The target is a Ner winged helix-turn-helix DNA-binding domain-containing protein from Erythrobacteraceae.

Target sequence: MEQHDHIKWLLRTKGTSLSEIAKSLGLSPTGVTQVSKGRARSKRVENAIAEATGLKPSQLWPEKYPQHAETN

Starting antibody Fv, with each chain numbered sequentially: VH: QVQLVQSGAEVKKPGASVKVSCKASGYTSRYIDNHWVRQAPGQGLEWMGTIYLYINVANYAQKFQGRVSMTRDTSTSTVYMELSSLRYEDTAVYYCARPPLLKPRGRSSDYAVAGLYWGQGTLVTVSS VL: QSVLTQPASVSGSPGQSITISCTGTSSDVRYLKAVSWYQQHPGKAPKLMIYEASKRPSGVSSRFSGSKSGNTASLTISGLQAEDEADYYCFSPAANSNSVFGGGTKLTVL

The two are predicted to dock like this:
Amino acid sequence: MEQHDHIKWLLRTKGTSLSEIAKSLGLSPTGVTQVSKGRARSKRVENAIAEATGLKPSQLWPEKYPQHAETN
Amino acid sequence: QVQLVQSGAEVKKPGASVKVSCKASGYTSRYIDNHWVRQAPGQGLEWMGTIYLYINVANYAQKFQGRVSMTRDTSTSTVYMELSSLRYEDTAVYYCARPPLLKPRGRSSDYAVAGLYWGQGTLVTVSS
Amino acid sequence: QSVLTQPASVSGSPGQSITISCTGTSSDVRYLKAVSWYQQHPGKAPKLMIYEASKRPSGVSSRFSGSKSGNTASLTISGLQAEDEADYYCFSPAANSNSVFGGGTKLTVL
């Protein structure tokens, strides 16, 4: 859960939160939280979190995004 | 409580590079964002970039893209900022700044001060 | 482009209150929740006075308060004292993981 806590911190430093992201997408906070934890997949939610932090999804969830994508 | 101690003043010639260090003493959290900020004589504060230490990713202000590099050494609790192709207008005090450290685990977002505490600054003078 | 506009200078008399504004563009409104304020005396490193628009860190006088409304963040200093004479900067996150300082405000205590 270290990365999930880090994501919450990053969002806080940008003046937002997972709850704010859930609200903006019309989704439940529970579902967005599971994506942040890497326990559920949704490209829409992952992209929204990444954009709000200013980072790439591959930087937030490296095991969910192959590091060798450029070699394929 | 975190103290940020920076390397000493430097004098450089135009075209050279400078590498400024910032060492954290005290407790260090894995959630640290380290900002580098400079201030030319008589001028305001200018954000240069941020290194996110947990994931080792740096984001730079557009003005410095291609000339700045921010790195970390976790074994010494030190971050570095290197500015290359120095010009006379790069003469400034360079600061590292980051949020104060909080608990290493759990609900750190509930207790964190989301503002910056600053190192003492490093004067870099670019002159012939 | 994110820009934070501050007045170049403000002044007040001892015991009075002053307010320093920090105005962003309309795109900066969402980031104003994360605005912080820094006091800088000559030759010194900046000191955190306010974070997250209105929160005060431990050890900062309650004479300092922060607020936001629309695209403007404000720092208010009540009961002005001579030692409050300094430069004040607002700082905000911006798009694409950028951040920006306001241009700074010189406070003079008359």

All structures and binding outcomes here are computed, so treat them as plausible estimates rather than measurements.

## Step 1: Three longer side chains

Heavy-chain V57 and P99 and light-chain K33 rest against target Q59, W9 and G15, respectively. Would a variant with heavy-chain V57Q and P99M and light-chain K33R beat the starting design?

Probably not; it is predicted to fall far short, so the start remains the running best. All three keep their partners, and Q57 adds a hydrogen bond to target Q59. However, heavy-chain S109 and A112 lose their backbone hydrogen bonds to target R12, suggesting that CDR-H3 shifts unfavorably.

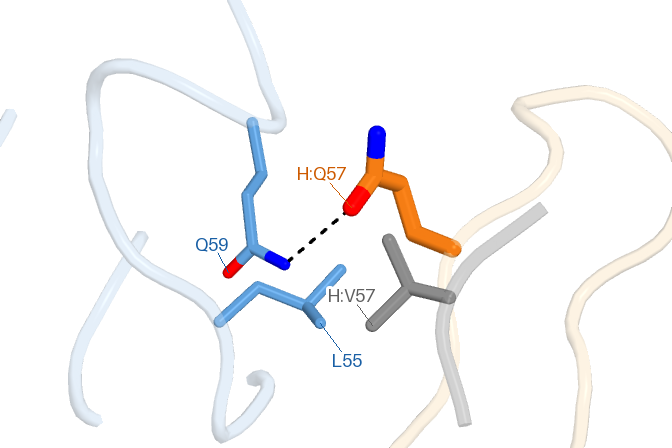
Heavy-chain V57Q beside target L55 and Q59, with the old side chain gray, the new one orange and target residues blue. In every panel, a dashed line is a polar contact in that particular model; the discussion ignores those that don't recur across predictions.

## Step 2: Aspartate, glycine and proline

Heavy-chain Y54 lies against target E2, Q3 and H6, while the heavy-chain S109 backbone and light-chain E52 engage target R12. With heavy-chain Y54D and S109G and light-chain E52P, would the binder hold on more firmly?

No, far less firmly in the prediction, and the replacements are dropped. The complex cannot be modelled reliably, so its contacts are unknown. Removing both an aromatic surface and the salt bridge to R12 is a plausible cause.

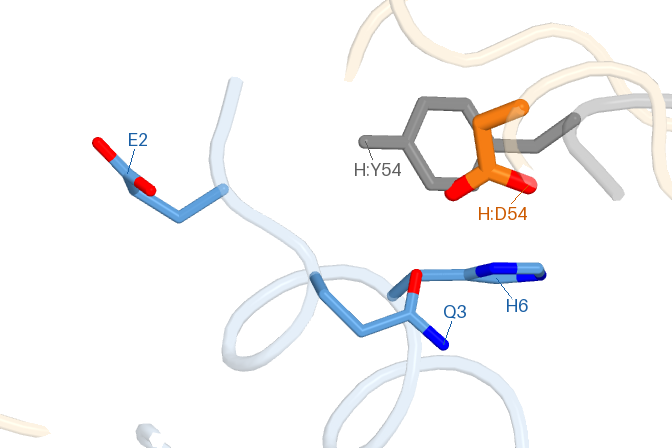
Heavy-chain Y54D with target E2, Q3 and H6.

## Step 3: Two light-chain loops

Light-chain K33 touches target G15, while light-chain S99 has no lasting contact. Should we worry that K33R and S99Y might harm binding?

No, they are predicted to enhance it, and this becomes the running best. R33 hydrogen-bonds to the target G15 backbone and forms a salt bridge with target E20, while Y99 leans on target K14. Both plausibly help through greater reach, although neither is tested alone, and R33 made neither polar contact in step 1.

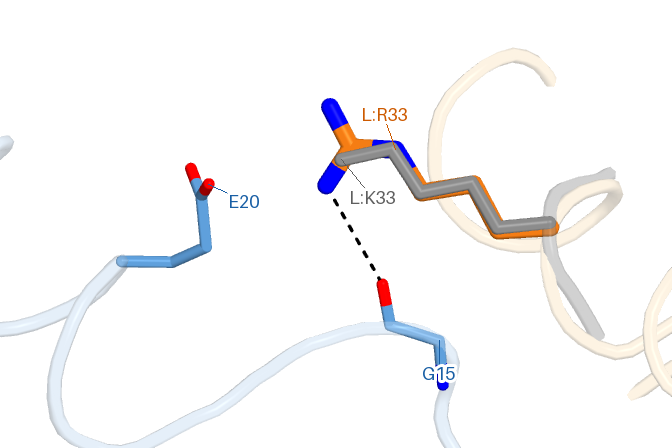
Light-chain K33R with target G15 and E20.

## Step 4: Within CDR-H3

Heavy-chain P104 has no regular partner, and heavy-chain A114 sits against target W9. If built, would the P104L and A114K variant beat the running best?

Probably not; it is expected to fall short and is set aside. Neither new residue settles on the target, although heavy-chain D110 and V113 gain contacts. A long, charged lysine may fit poorly where alanine met the tryptophan ring.

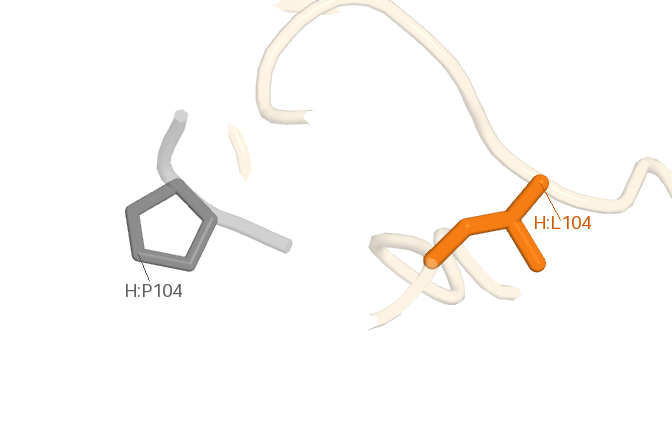
Heavy-chain P104L, with the old binder laid onto the new pose and no target residue near enough to draw.

## Step 5: The first loop of each chain

Heavy-chain Y31 grazes target E2, H6 and W9. Light-chain R30 hydrogen-bonds to the target K14 backbone and touches G15 and T16. Would heavy-chain Y31M with light-chain R30K tighten the hold?

No, the predicted hold is about as firm as before, and the running best stays. M31 settles against target E2 and D5, but K30 only skims K14 and G15, and light-chain R33 loses its bond to the G15 backbone. Gains and losses may cancel.

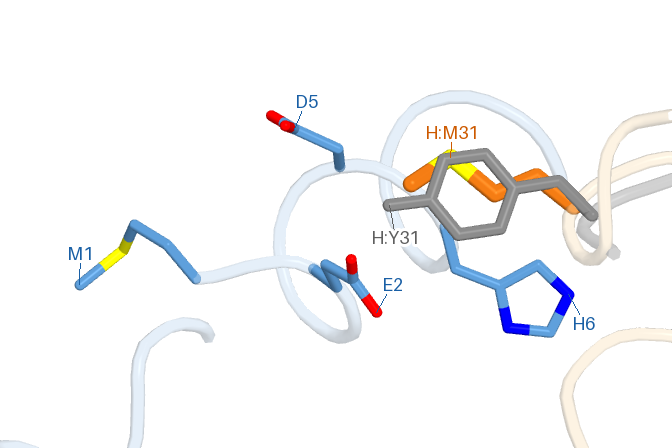
Heavy-chain Y31M with target M1, E2, D5 and H6.

## Step 6: Three tyrosines

Heavy-chain Y54 contacts target Q3 and H6, heavy-chain Y111 contacts W9, and light-chain framework Y51 brushes R12. Is there cause for concern over heavy-chain Y54F and Y111F with light-chain Y51R?

Yes, binding is predicted to worsen, so none is kept. F54 retains its partners, but F111 only grazes target W9, and heavy-chain D33 loses its hydrogen bond to that ring. R51 finds no partner, perhaps repelled by the positive target R12.

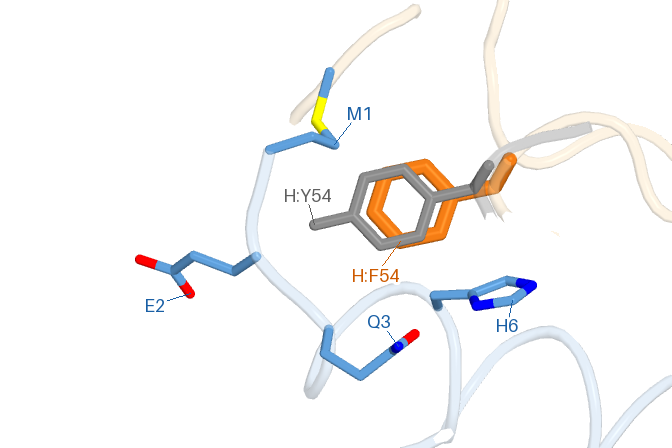
Heavy-chain Y54F with target M1, E2, Q3 and H6.

## Step 7: Within CDR-H2

Heavy-chain Y52 covers target L10 and L55, and heavy-chain I55 meets target H6 and L55. Would a Y52I and I55Y variant outdo the running best?

Probably not; it is predicted to bind less well and is dropped. Both positions keep their partners, and Y55 hydrogen-bonds to target Q3. Yet heavy-chain D33, Y54 and V57 lose their links to target W9, Q3 and Q59, so relocating the bulky ring may unsettle nearby contacts.

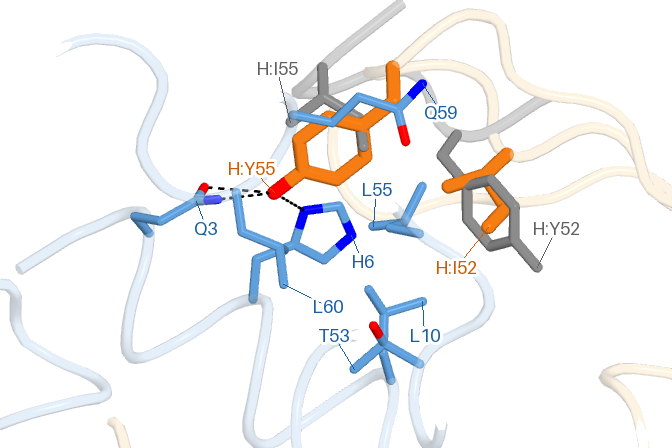
Heavy-chain Y52I and I55Y with target residues including Q3, H6, L10 and L55.

## Step 8: Two arginines

Heavy-chain R107 has no stable contact, while light-chain R30 engages target K14, G15 and T16. Would heavy-chain R107K and light-chain R30Y give a firmer grip?

No, the modelled grip is weaker, and both arginines stay. K107 remains unengaged, and Y30 contacts only target T16, with a hydrogen bond. That may not repay the lost bonds from light-chain R30 to the K14 backbone and from heavy-chain D33 to W9.

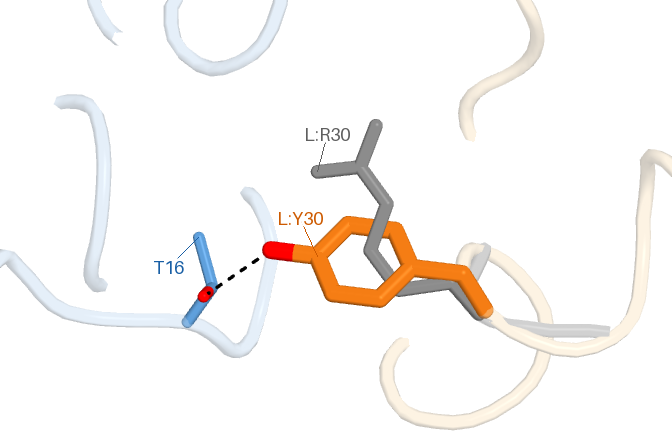
Light-chain R30Y with target T16, the old binder laid onto the new pose.

## Step 9: Two leucines and a glycine

Heavy-chain Y31 skims target E2, H6 and W9, heavy-chain A112 brushes R12, and light-chain S97 hydrogen-bonds to the target G54 backbone. Should we fear for binding with heavy-chain Y31L and A112L and light-chain S97G?

No, it is predicted to improve, and this becomes the running best. L31 rests on target H6, while L112 lies against W9 and bonds to R12 through its backbone. G97 makes only faint contact, but heavy-chain N59 now bonds to the G54 backbone, and the heavy-chain S109 backbone to R12. The leucines may suit the target's ring faces, though no single replacement can be credited.

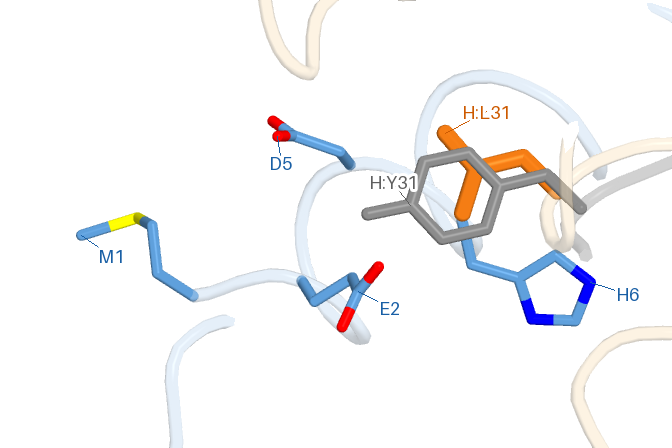
Heavy-chain Y31L with target M1, E2, D5 and H6.

## Step 10: Heavy-chain 30, 33 and 101

On the heavy chain, R30 forms a salt bridge with target E2, D33 hydrogen-bonds to target W9, and L101 has no steady partner. Would a variant with R30K, D33I and L101P beat the running best?

Probably not; it is predicted to fall far short and is discarded. K30 leaves E2, and I33 touches W9 without a hydrogen bond. Heavy-chain S109 and A114 and light-chain Y99 also lose contacts. The missing bond, or a loop reshaped by proline, could be responsible.

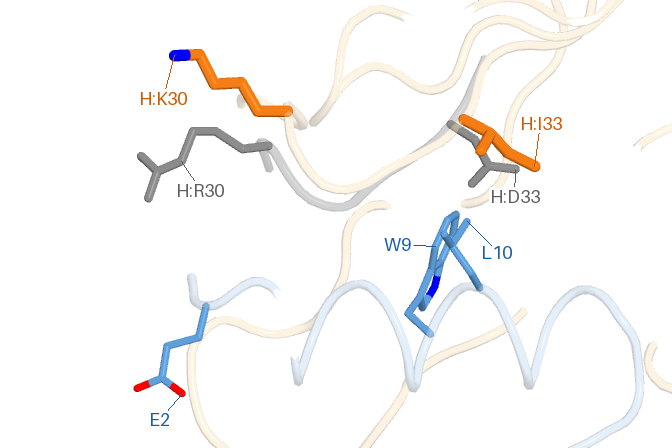
Heavy-chain D33I and R30K with target E2, W9 and L10.

## Step 11: Heavy-chain 30, 31 and 105

Heavy-chain R30 pairs with target E2, heavy-chain L31 meets H6, and heavy-chain R105 is unengaged. Would R30K, L31F and R105P make the binder hold more firmly?

No, about as firmly as before by prediction, so the running best stands. K30 keeps the salt bridge this time, and F31 touches target D5 and H6. Lysine apparently can supply the charge, but the contacts do not explain why the added surface brings no gain.

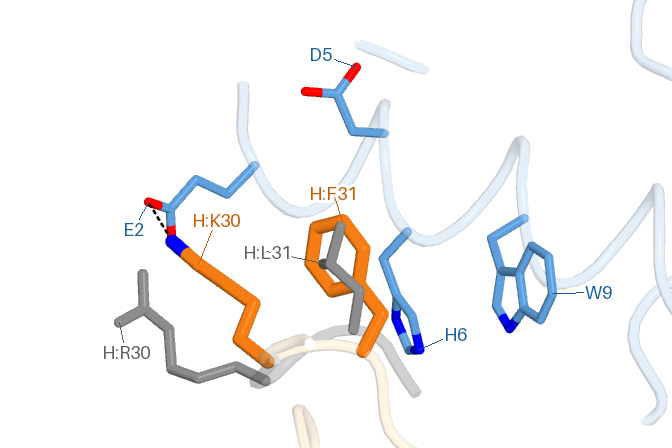
Heavy-chain L31F and R30K with target E2, D5, H6 and W9.

## Step 12: Phenylalanine and serine

Heavy-chain L31 touches target H6, and light-chain A95 has no lasting contact. Need we worry about heavy-chain L31F with light-chain A95S?

No, predicted binding is about unchanged, and neither is carried forward. F31 reaches target D5, H6 and W9, and its backbone hydrogen-bonds to W9, while S95 stays unengaged. Leucine may already provide most of what this position offers.

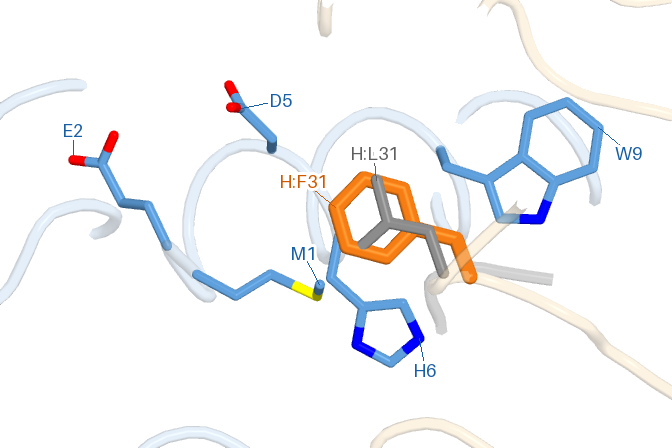
Heavy-chain L31F with target M1, E2, D5, H6 and W9.

## Step 13: Heavy-chain 31, 33 and 100

On the heavy chain, L31 meets target H6, D33 bonds to target W9, and P100 has no regular partner. If built, would the L31F, D33I and P100E variant surpass the running best?

Probably not; computed binding is weaker, and it is set aside. F31 disengages, I33 merely brushes target L10, and heavy-chain S109 and L112 lose their backbone bonds to R12. Since L31F was tolerated twice, D33I or P100E is the likelier cause.

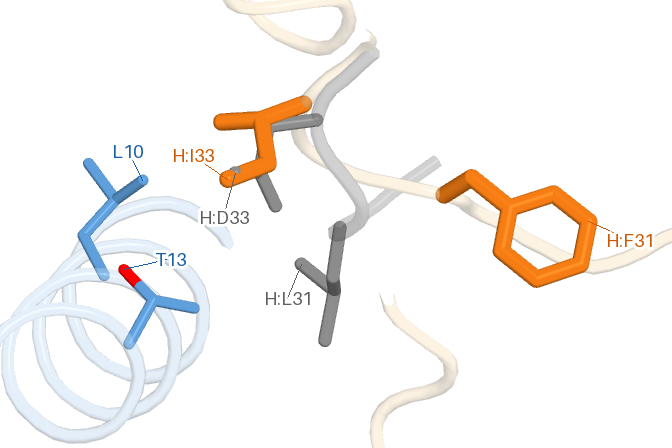
Heavy-chain L31F and D33I with target L10 and T13, the old binder laid onto the new pose.

## Step 14: Heavy-chain 33, 100 and 103

Heavy-chain D33 bonds to target W9, while heavy-chain P100 and K103 lack stable contacts. Would D33I, P100E and K103R strengthen the hold?

No, the predicted hold loosens, and the running best stays. I33 touches target T13, E100 and R103 find no partner, and heavy-chain R30, S109 and A114 lose contacts. Every variant with D33I fares worse, suggesting that the aspartate helps position W9, although each also adds or removes a CDR-H3 proline.

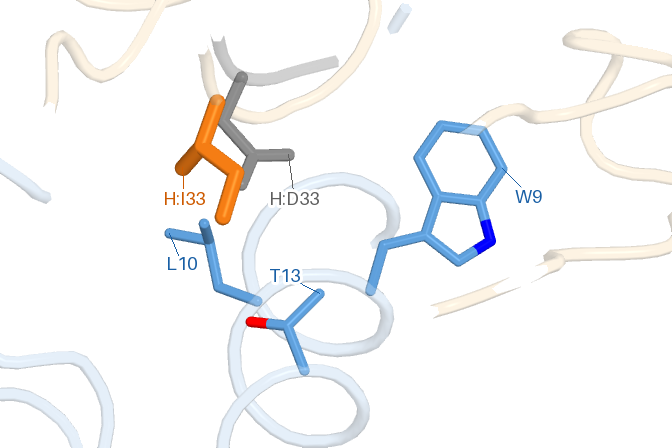
Heavy-chain D33I with target W9, L10 and T13.

## Step 15: Heavy-chain 32 and 105

Heavy-chain I32 grazes target W9, and heavy-chain R105 is unengaged. Should I32P and R105S worry us?

No, they seem to leave predicted binding alone, and they are not adopted. Neither new residue holds the target, and heavy-chain R30 loses its salt bridge with target E2, which may therefore contribute little.

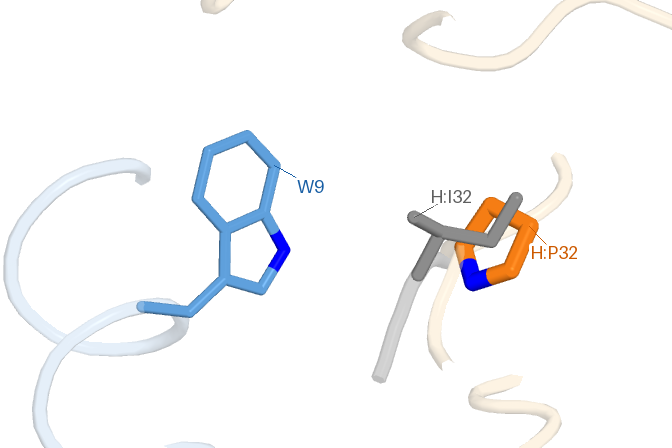
Heavy-chain I32P with target W9.

## What the predictions favor

The overall best comes from step 9 and is predicted to bind better than the start. It carries heavy-chain Y31L and A112L and light-chain K33R, S97G and S99Y.

Final sequence: VH: QVQLVQSGAEVKKPGASVKVSCKASGYTSRLIDNHWVRQAPGQGLEWMGTIYLYINVANYAQKFQGRVSMTRDTSTSTVYMELSSLRYEDTAVYYCARPPLLKPRGRSSDYLVAGLYWGQGTLVTVSS VL: QSVLTQPASVSGSPGQSITISCTGTSSDVRYLRAVSWYQQHPGKAPKLMIYEASKRPSGVSSRFSGSKSGNTASLTISGLQAEDEADYYCFSPAANGNYVFGGGTKLTVL

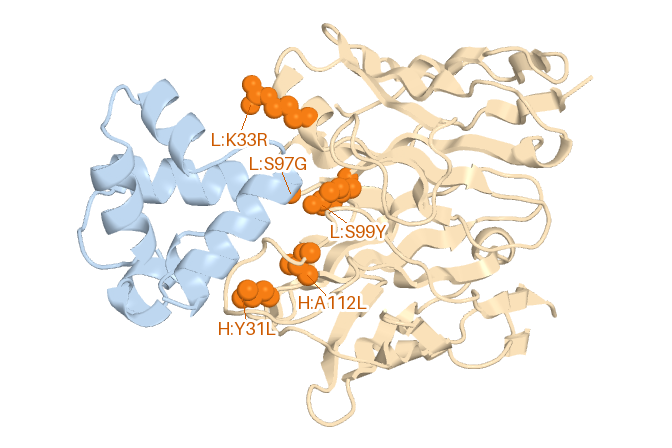
The final complex, with the target pale blue, the binder pale orange and side chains that differ from the start as orange spheres.

The predictions favor surrounding target W9 with nonpolar side chains at heavy-chain 99, 112 and 114, plus a hydrogen-bond acceptor such as heavy-chain D33. Heavy-chain Y52, Y54 and I55 supply aromatic and aliphatic cover around target H6, L10 and L55, and heavy-chain 31 accepts leucine or phenylalanine. Target R12 is met by CDR-H3 backbone hydrogen bonds and acidic light-chain E52. Target K14, G15, T16 and E20 suit arginines at light-chain 30 and 33 and tyrosine at light-chain 99.

The predictions disfavor variants that lose the hydrogen bond from heavy-chain D33, put lysine at heavy-chain 114, move the CDR-H2 ring from 52 to 55, or alter the proline pattern at heavy-chain 99 to 101. Because these replacements came in groups, each warning is an inference. Overall, the predictions favor new contacts that leave the network around target W9 and R12 largely intact.